# Side-chain swaps in a minibinder against a hemerythrin-like protein

The target is a hemerythrin-like domain-containing protein from Paenibacillaceae.

Target sequence: MPHAVNSPLYALYMRYDQWKEEHDALYGRLLELCKLMRWNPGNFDYPFWGTHHRNVHEKFIPFMNDWQAHLAREKEIIYPIAKSAICGGRMGPAAVLEQEDVIAGQFYEAYLAAVKAEESPEDCLSRLLQVLMIIAEHFRVENETVVPAAERLLEEIEYIGS

Starting binder sequence: SSLEEYLEVLSLLVSLGEYMTPDQAQRMRDRLQALIDPEEEDDDDDDEEEEEERKEIKEYGRRQLETLDEKQARRAAAQ

In silico complex, binder last:
């Protein structure tokens, strides 16, 4: 099908810049979550775990909503590139990314269950940290392999079209 | 750079090492070890700037492993 063959390149060409802006913004929000989780002046210091957890939680939930929407867009825009031979073919990053998506979602659901069960703030923060560690690895894989490959492909398209 | 941003995230995650379970800490150690001993390394073609950057990244990884171990020791002592 000609439409099926052209759709991944067309989606990449038309939507990559918007996806990349979203990607970089979420990465910055991950960094800010890590900073907030470590040091929160409103908590005054380490012993105020309940207030600390609440402050982090209030930022974490919207981040995860936007992160999950971002993953849906990645499946349309980036995953075709991640599955292609241009991304190193030998080990292909797509399998790692898909596994991380599933595992991050599972730990996120476990976190929400822990909050609902009123587990200690320290235990909830440990579960939250697990999710952040998985998402950080997801960003690393994309930034190290998929993003450079996508940008190389876009440069080739521009060169051919000129 | 994307690498510099990742290293900053890693340093912040390591600073949260007292929250990490032993399994979480081991995953972080593996990630830091990959900075020290990357799977694909071709030093023969590196120029002086690239070689110095690689050396700095390896030293960063070693320092972060030390920090993580210290935080894990504090966690173990607190339990």
């Amino acid at each position: 099908m000609p439409h099926a063959v052209n759709s991944p390149l067309y989606a990449l060409y038309m939507r990559y810049d918007q996806w990349k802006e979203e990607h970089d913004a979420l990465y910055g929000r991950l960094l800010e979550l890590c900073k907030l989780m470590r040091w929160n002046p409103g908590n005054f210091d380490y012993p105020f775990w309940g207030t600390h957890h609440r402050n982090v939680h209030e930022k974490f939930i919207p981040f995860m909503n936007d992160w999950q929407a971002h993953l849906a867009r990645e499946k349309e825009i980036i995953y075709p590139i991640a599955k292609s031979a241009i991304c190193g073919g030998r080990m292909g990053p797509a399998a790692v990314l898909e596994q991380e998506d599933v595992i991050a979602g599972q730990f996120y659901e476990a976190y929400l269950a822990a909050v609902k069960a009123e587990e200690s703030p320290e235990d909830c923060l440990s579960r939250l940290l697990q999710v952040l560690m998985i998402i950080a690895e997801h960003f690393r894989v994309e930034n190290e392999t998929v993003v450079p490959a996508a940008e190389r492909l876009l440069e080739e398209i521009e060169y051919i079209g000129s | 750079s994307s690498l510099e941003e990742y290293l900053e995230v890693l340093s912040l995650l390591v600073s949260l090492g007292e929250y990490m379970t032993p399994d979480q800490a081991q995953r972080m150690r593996d990630r830091l070890q990959a900075l020290i001993d990357p799977e694909e390394e071709d030093d023969d073609d590196d120029d002086e700037e690239e070689e110095e950057e690689r050396k700095e990244i390896k030293e960063y990884g070693r320092r972060q492993l030390e920090t993580l171990d210290e935080k894990q020791a504090r966690r173990a002592a607190a339990q």

All structures and binding effects described here are inferred by computation, and none has been observed experimentally.

## 1. L16R/E18Y

The L16R/E18Y mutation is predicted to compromise affinity for the target. In the parent (the best design so far), L16 on binder helix 1 rests against target M37 and L129, while E18 has no lasting contact. The variant cannot be placed reliably. A charged arginine probably suits this nonpolar patch poorly, although the swaps are not tested separately.

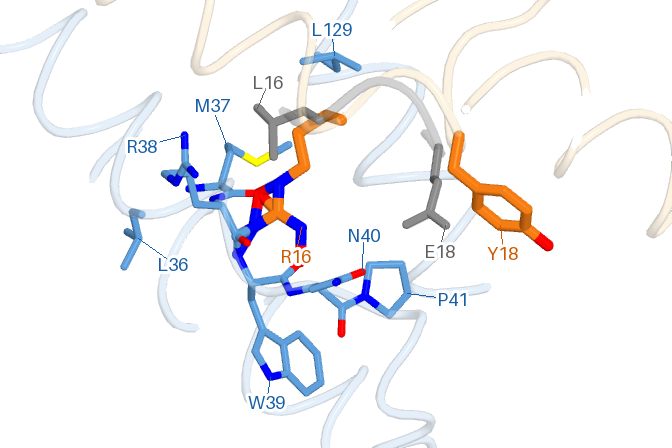
L16R/E18Y near target M37, R38 and L129, with old side chains in gray, new ones in orange and target residues in blue. Only one of the repeated predictions is pictured each time, with dashes for its possible hydrogen bonds; the text goes by what most predictions agree on, which may be fewer bonds.

## 2. V9Y

It would seem that V9Y leaves predicted affinity lower. Binder V9, in helix 1, fits against target Y27 and L31, and no dependable binding pose emerges with tyrosine. A large, rigid ring may be hard to accommodate where the compact valine sits.

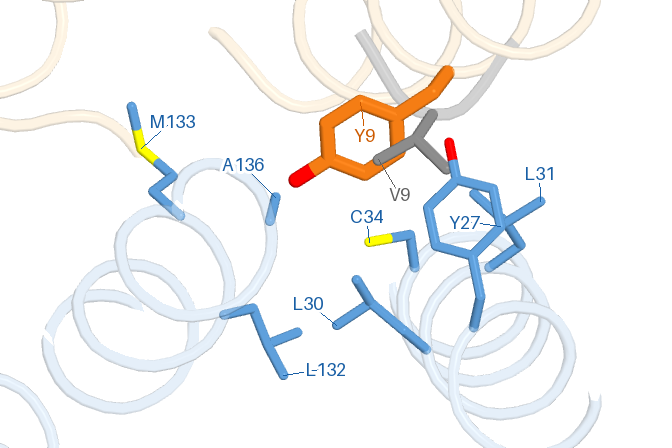
V9Y beside target Y27, L31 and A136.

## 3. Y19H

Against the target, the Y19H form is predicted to perform on a par with the parent. Binder Y19, late in helix 1, only grazes target L125, S126 and L129. Histidine instead meets target W49 and hydrogen-bonds to E122. These new contacts bring no evident benefit, and the swap is not kept.

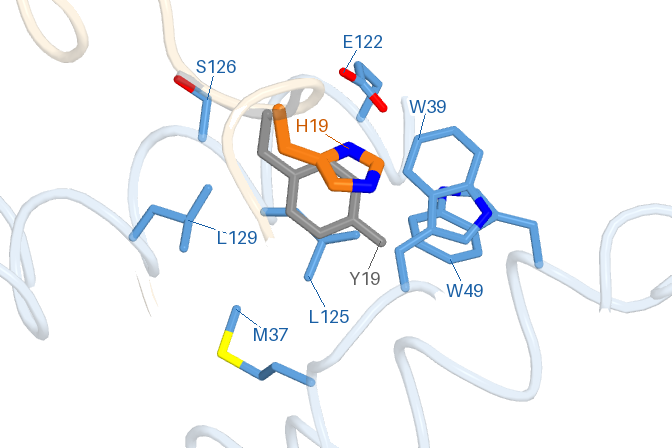
Y19H among target W49, E122, L125 and L129.

## 4. M20V

The model suggests that M20V leaves affinity about where it was. M20, in the loop after binder helix 1, brushes target L129 and M133, whereas valine settles against L129. Elsewhere, binder S2 gains a backbone hydrogen bond to target Y27 and binder V9 reaches target C34, but binder R27 and R31 lose their hydrogen bonds to target Q130 and M133, respectively. Gains and losses may cancel, and the parent stands.

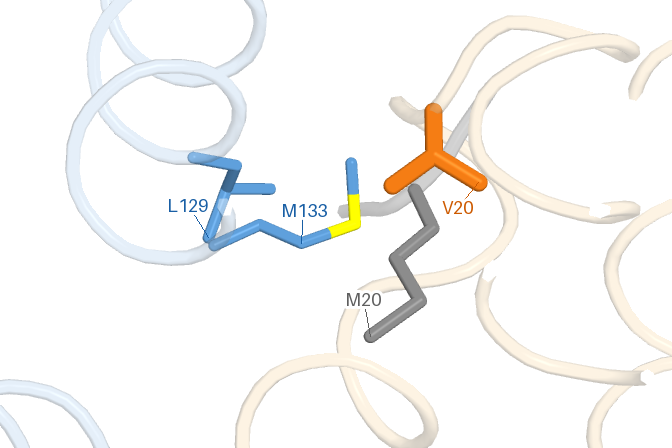
M20V next to target L129 and M133.

## 5. Y6L/Y19F

Y6L/Y19F is expected to render the binder less potent at binding the target. In the parent, helix 1 residue Y6 lies against target A136 and R140 and makes a backbone hydrogen bond with target Y27. The variant has no trustworthy pose. Since binder Y19 contributes little contact and tolerates histidine, losing the ring at position 6 is the likelier cause, though this is unproven.

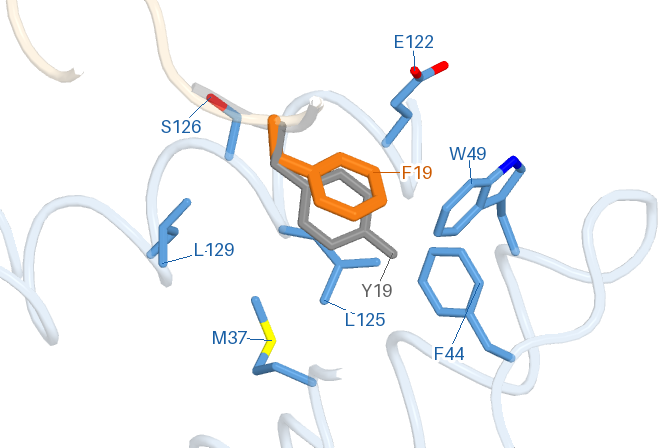
The Y19F swap near target L125, S126 and L129.

## 6. E8D/S15T

The E8D/S15T variant is predicted to show weaker binding than the parent. On binder helix 1, E8 touches target L31 and forms a salt bridge with K35, while S15 meets target R38. The variant's placement is uncertain. Aspartate keeps the charge with less reach, and the branched threonine is less favorable in a helix, so either could contribute.

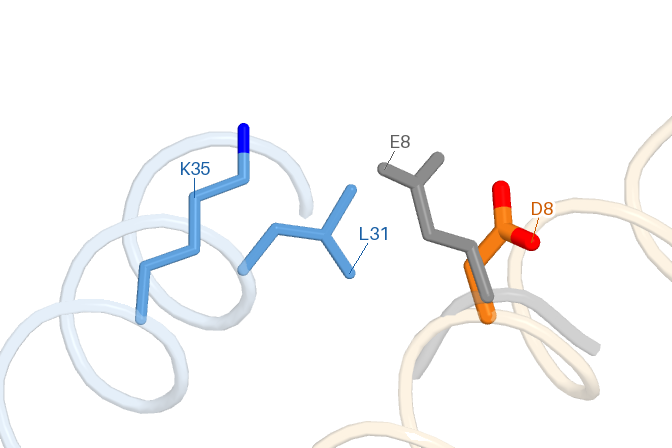
The E8D swap beside target L31 and K35.

## 7. Y19M/K71Y

The Y19M/K71Y mutation boosts predicted affinity for the target. Where binder Y19 makes only glancing contact, methionine nestles against target L125 and L129, plausibly because a flexible nonpolar chain can adapt to these leucines. Position 71, in binder helix 3, has no sustained target contact before or after. The gain comes despite loss of the salt bridge between binder E8 and target K35. The contacts point toward M19, but neither swap is isolated, and both pass into the new parent.

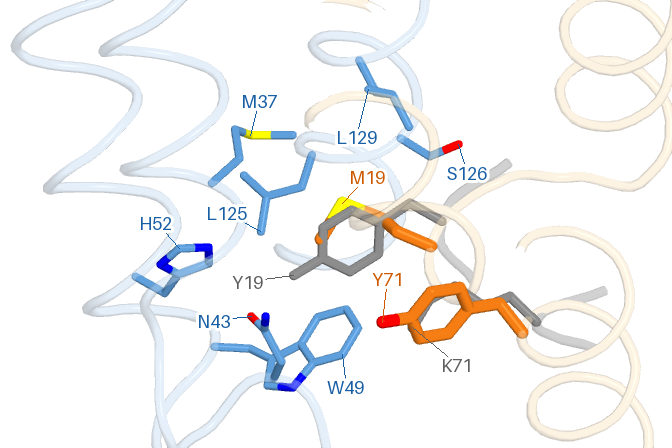
Y19M/K71Y, with target M37, W49, L125 and L129 among the residues drawn.

## 8. M20I/Q24S

It would seem that M20I/Q24S leaves predicted affinity much lower. In the parent, binder M20 contacts target L129. Q24, on binder helix 2, hydrogen-bonds to target S126, including its backbone, and to Q130, while lying against Q130 and M133. The variant finds no convincing pose. Serine is probably too short to sustain this network, and the earlier tolerance of valine at position 20 makes isoleucine the lesser suspect.

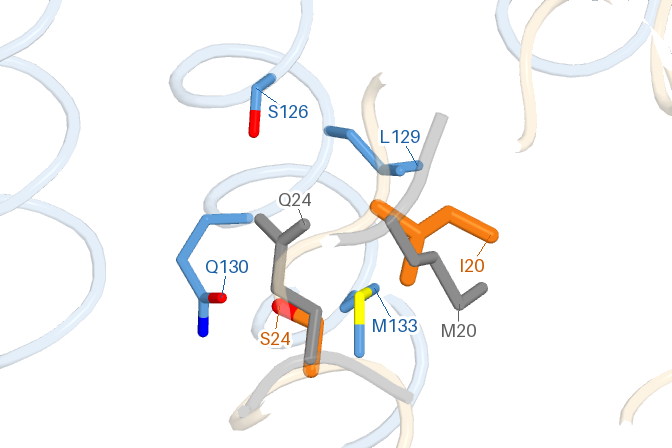
M20I/Q24S laid onto the parent's pose, near target S126, L129, Q130 and M133.

## 9. E5L/V9W

Against the target, the E5L/V9W form is predicted to perform far worse than the parent. Binder E5, early in helix 1, leans on target Y27, and binder V9 contacts both Y27 and L31. No reliable complex is obtained for the variant. Together with V9Y, this suggests that position 9 cannot house a bulky aromatic ring, although E5L may share responsibility.

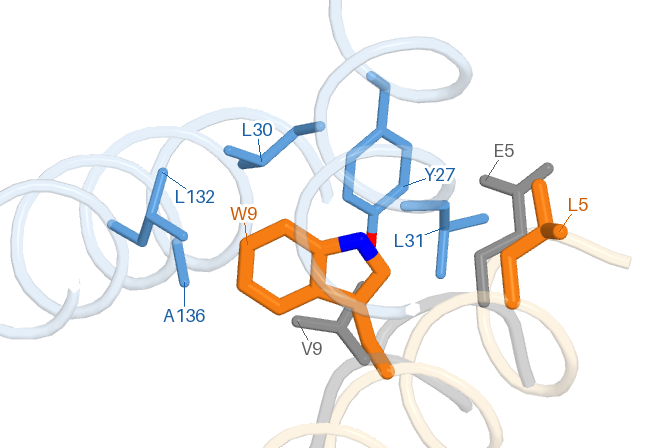
E5L/V9W beside target Y27, L30, L31 and A136.

## 10. R27F

The model suggests that R27F leaves affinity much higher than before. Binder R27, in helix 2, hydrogen-bonds to target Q130, whereas phenylalanine lies against target M133. Binder Y6 loses a hydrogen bond to target E137, and binder R31 loses both its packing against target M133 and its hydrogen bond to that residue's backbone.

Aromatic rings pair well with methionine, and covering this nonpolar side chain appears to be worth more than the lost polar contacts. As the only swap, R27F accounts for the gain, and this design becomes the parent.

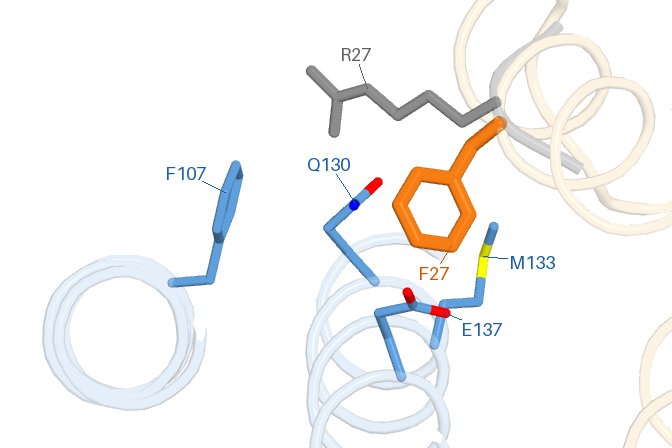
R27F near target Q130, M133 and E137.

## 11. E5Q/R31M

E5Q/R31M renders the binder neither more nor less potent in predicted binding. Glutamine at binder position 5 keeps the contact with target Y27. On binder helix 2, R31 forms a salt bridge with target E137 but also sits near the positively charged target R140. Methionine simply rests against E137, so an attraction and a repulsion are removed together and may offset each other. Binder F27 also reaches target I134, while binder V9 loses touch with target Y27. The parent is unchanged.

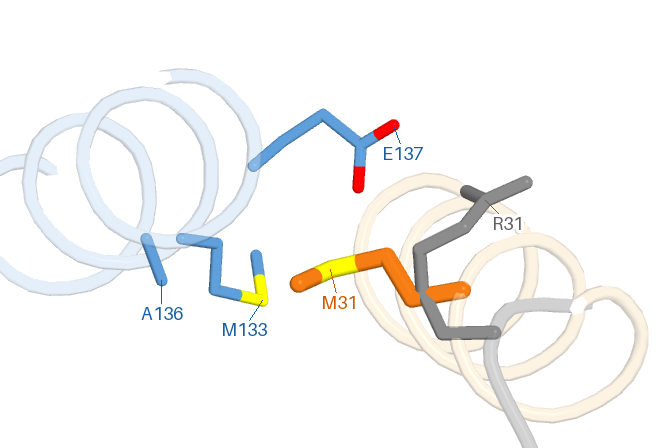
The R31M swap beside target M133, A136 and E137.

## 12. S15Q

The S15Q variant is expected to bind on a par with the parent. Serine and glutamine at this helix 1 position both contact target R38. The longer side chain finds no additional partner, which may explain the lack of effect, and S15 stays.

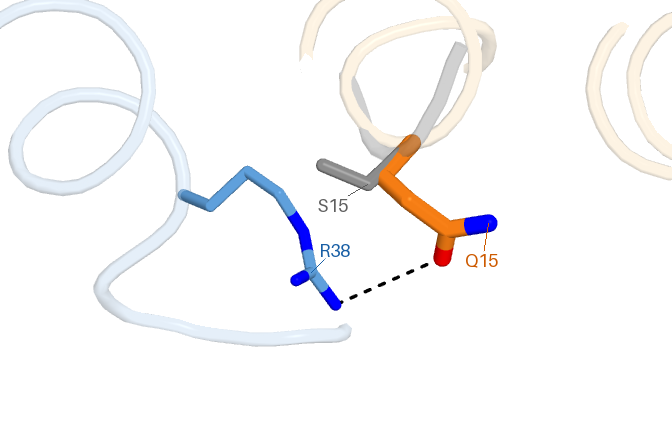
S15Q next to target R38.

## 13. L16F

The L16F mutation is predicted to compromise affinity for the target. Binder L16 contacts target M37, R38 and L129, and phenylalanine retains these while adding W39. The contacts alone therefore do not explain the decline. With the earlier arginine variant, the result suggests that leucine's size and shape matter here as well as its nonpolar character.

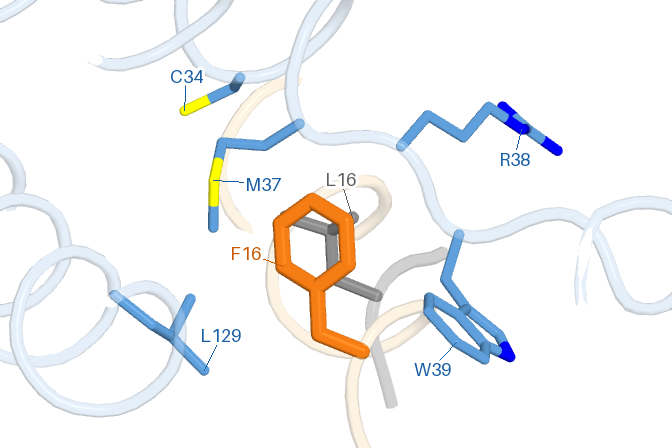
L16F among target M37, R38, W39 and L129.

## 14. E5K/Q24L

It would seem that E5K/Q24L leaves predicted affinity lower. Lysine at binder position 5 still meets target Y27, though binder V9 no longer does. Leucine at position 24 lies against target L129, Q130 and M133 but cannot make glutamine's hydrogen bonds to the S126 backbone and Q130. Binder M19 picks up a backbone hydrogen bond with target S126. As with Q24S, losing the amide is a plausible cause, but the charge reversal at position 5 could also matter.

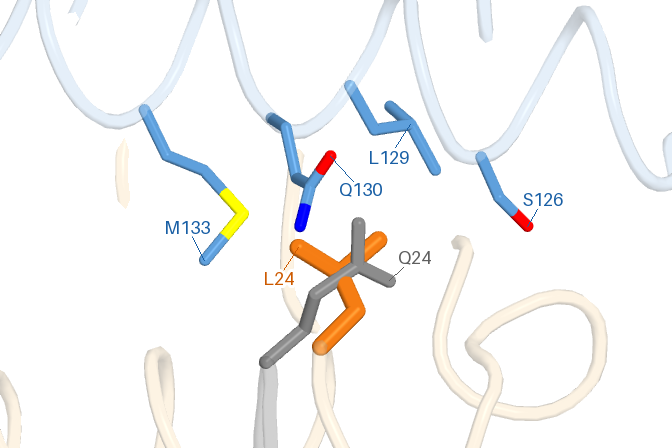
The Q24L swap near target S126, L129, Q130 and M133.

## 15. F27M/R31I

Against the target, the F27M/R31I form is expected to perform on a par with the parent. Methionine at binder position 27 preserves the contact with target M133 and extends to I134. Isoleucine at position 31 trades the salt bridge with target E137 for simple packing and removes the charge near R140, while binder Y6 regains its hydrogen bond to E137. Nonpolar coverage of M133 apparently need not be aromatic. Neither swap is adopted.

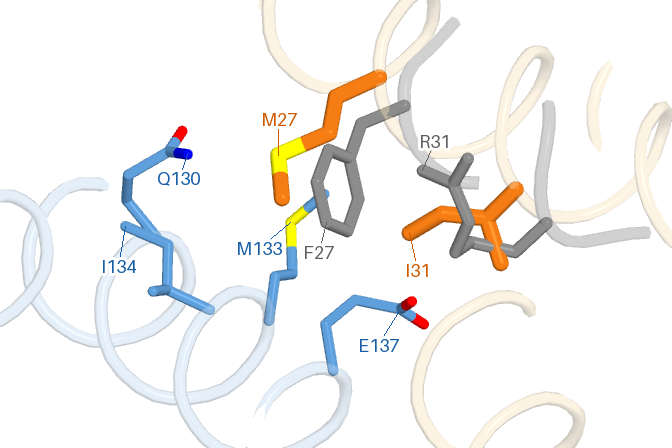
F27M/R31I beside target M133, I134 and E137.

## 16. V9M/F27W

The model suggests that V9M/F27W leaves affinity roughly where it was. Methionine at binder position 9 keeps target Y27 and L31 and also reaches L30 and A136. Tryptophan at position 27 stays on target M133 and adds E137. A flexible chain thus seems to fit at position 9 where rigid rings do not, but the broader contact yields no net gain, and the parent is retained.

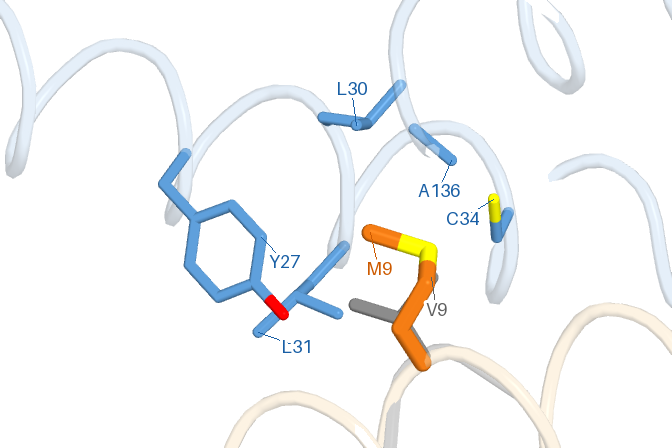
The V9M swap among target Y27, L30, L31 and A136.

## 17. E5Q/L12E

E5Q/L12E is predicted to render the binder more potent at binding the target. Binder Q5 maintains the contact with target Y27. L12, on binder helix 1, touches target L31, C34 and K35, and glutamate keeps L31 and K35 while giving up C34. Its negative charge may suit the nearby lysine, although no salt bridge between them is modelled. E5Q brought no gain when paired with R31M, which hints at L12E without isolating it. Both swaps are kept.

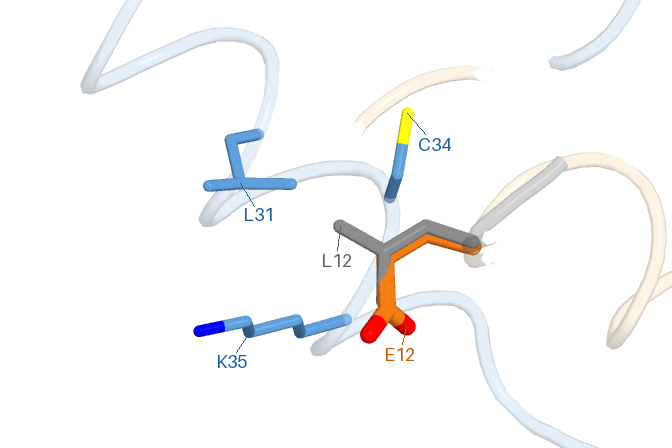
The L12E swap beside target L31, C34 and K35.

## The best design

Design 17 is the best overall and carries E5Q/L12E/Y19M/R27F/K71Y. Its predicted binding is far better than that of the starting design, and its interface is modelled with confidence.

Final binder sequence: SSLEQYLEVLSELVSLGEMMTPDQAQFMRDRLQALIDPEEEDDDDDDEEEEEERKEIKEYGRRQLETLDEYQARRAAAQ

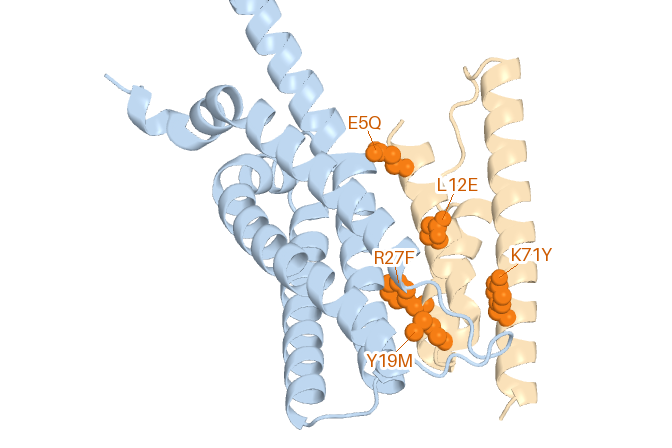
The whole final complex, with the target in pale blue, the binder in pale orange and side chains that differ from the start as orange spheres.

## What the predictions favor

The predictions favor nonpolar coverage of target M133 and L129. Binder L13, F27 and M28 gather around M133, while M19 and M20 cover L129, with M19 also reaching M37 and L125. The clearest gain comes from replacing arginine with phenylalanine at binder position 27, where methionine and tryptophan also appear acceptable in paired swaps.

On binder helix 1, fit seems to matter more than bulk. The predictions favor valine, or possibly methionine, at position 9 against target Y27 and L31, and leucine at position 16 against target M37 and R38. Large aromatic rings are best avoided at both, and arginine at 16 is suspect. Binder Y6, against target R140, is probably worth keeping.

Among polar residues, the favored pattern is glutamine at binder position 24, hydrogen-bonded to target S126 and Q130, and glutamates at 8 and 12 near target K35, with E8 forming a salt bridge in the final design. Shortening E8 or removing the Q24 amide appears risky, though that evidence comes from paired swaps. Binder position 15 accepts serine or glutamine, and the salt bridge from binder R31 to target E137 appears replaceable by nonpolar contact.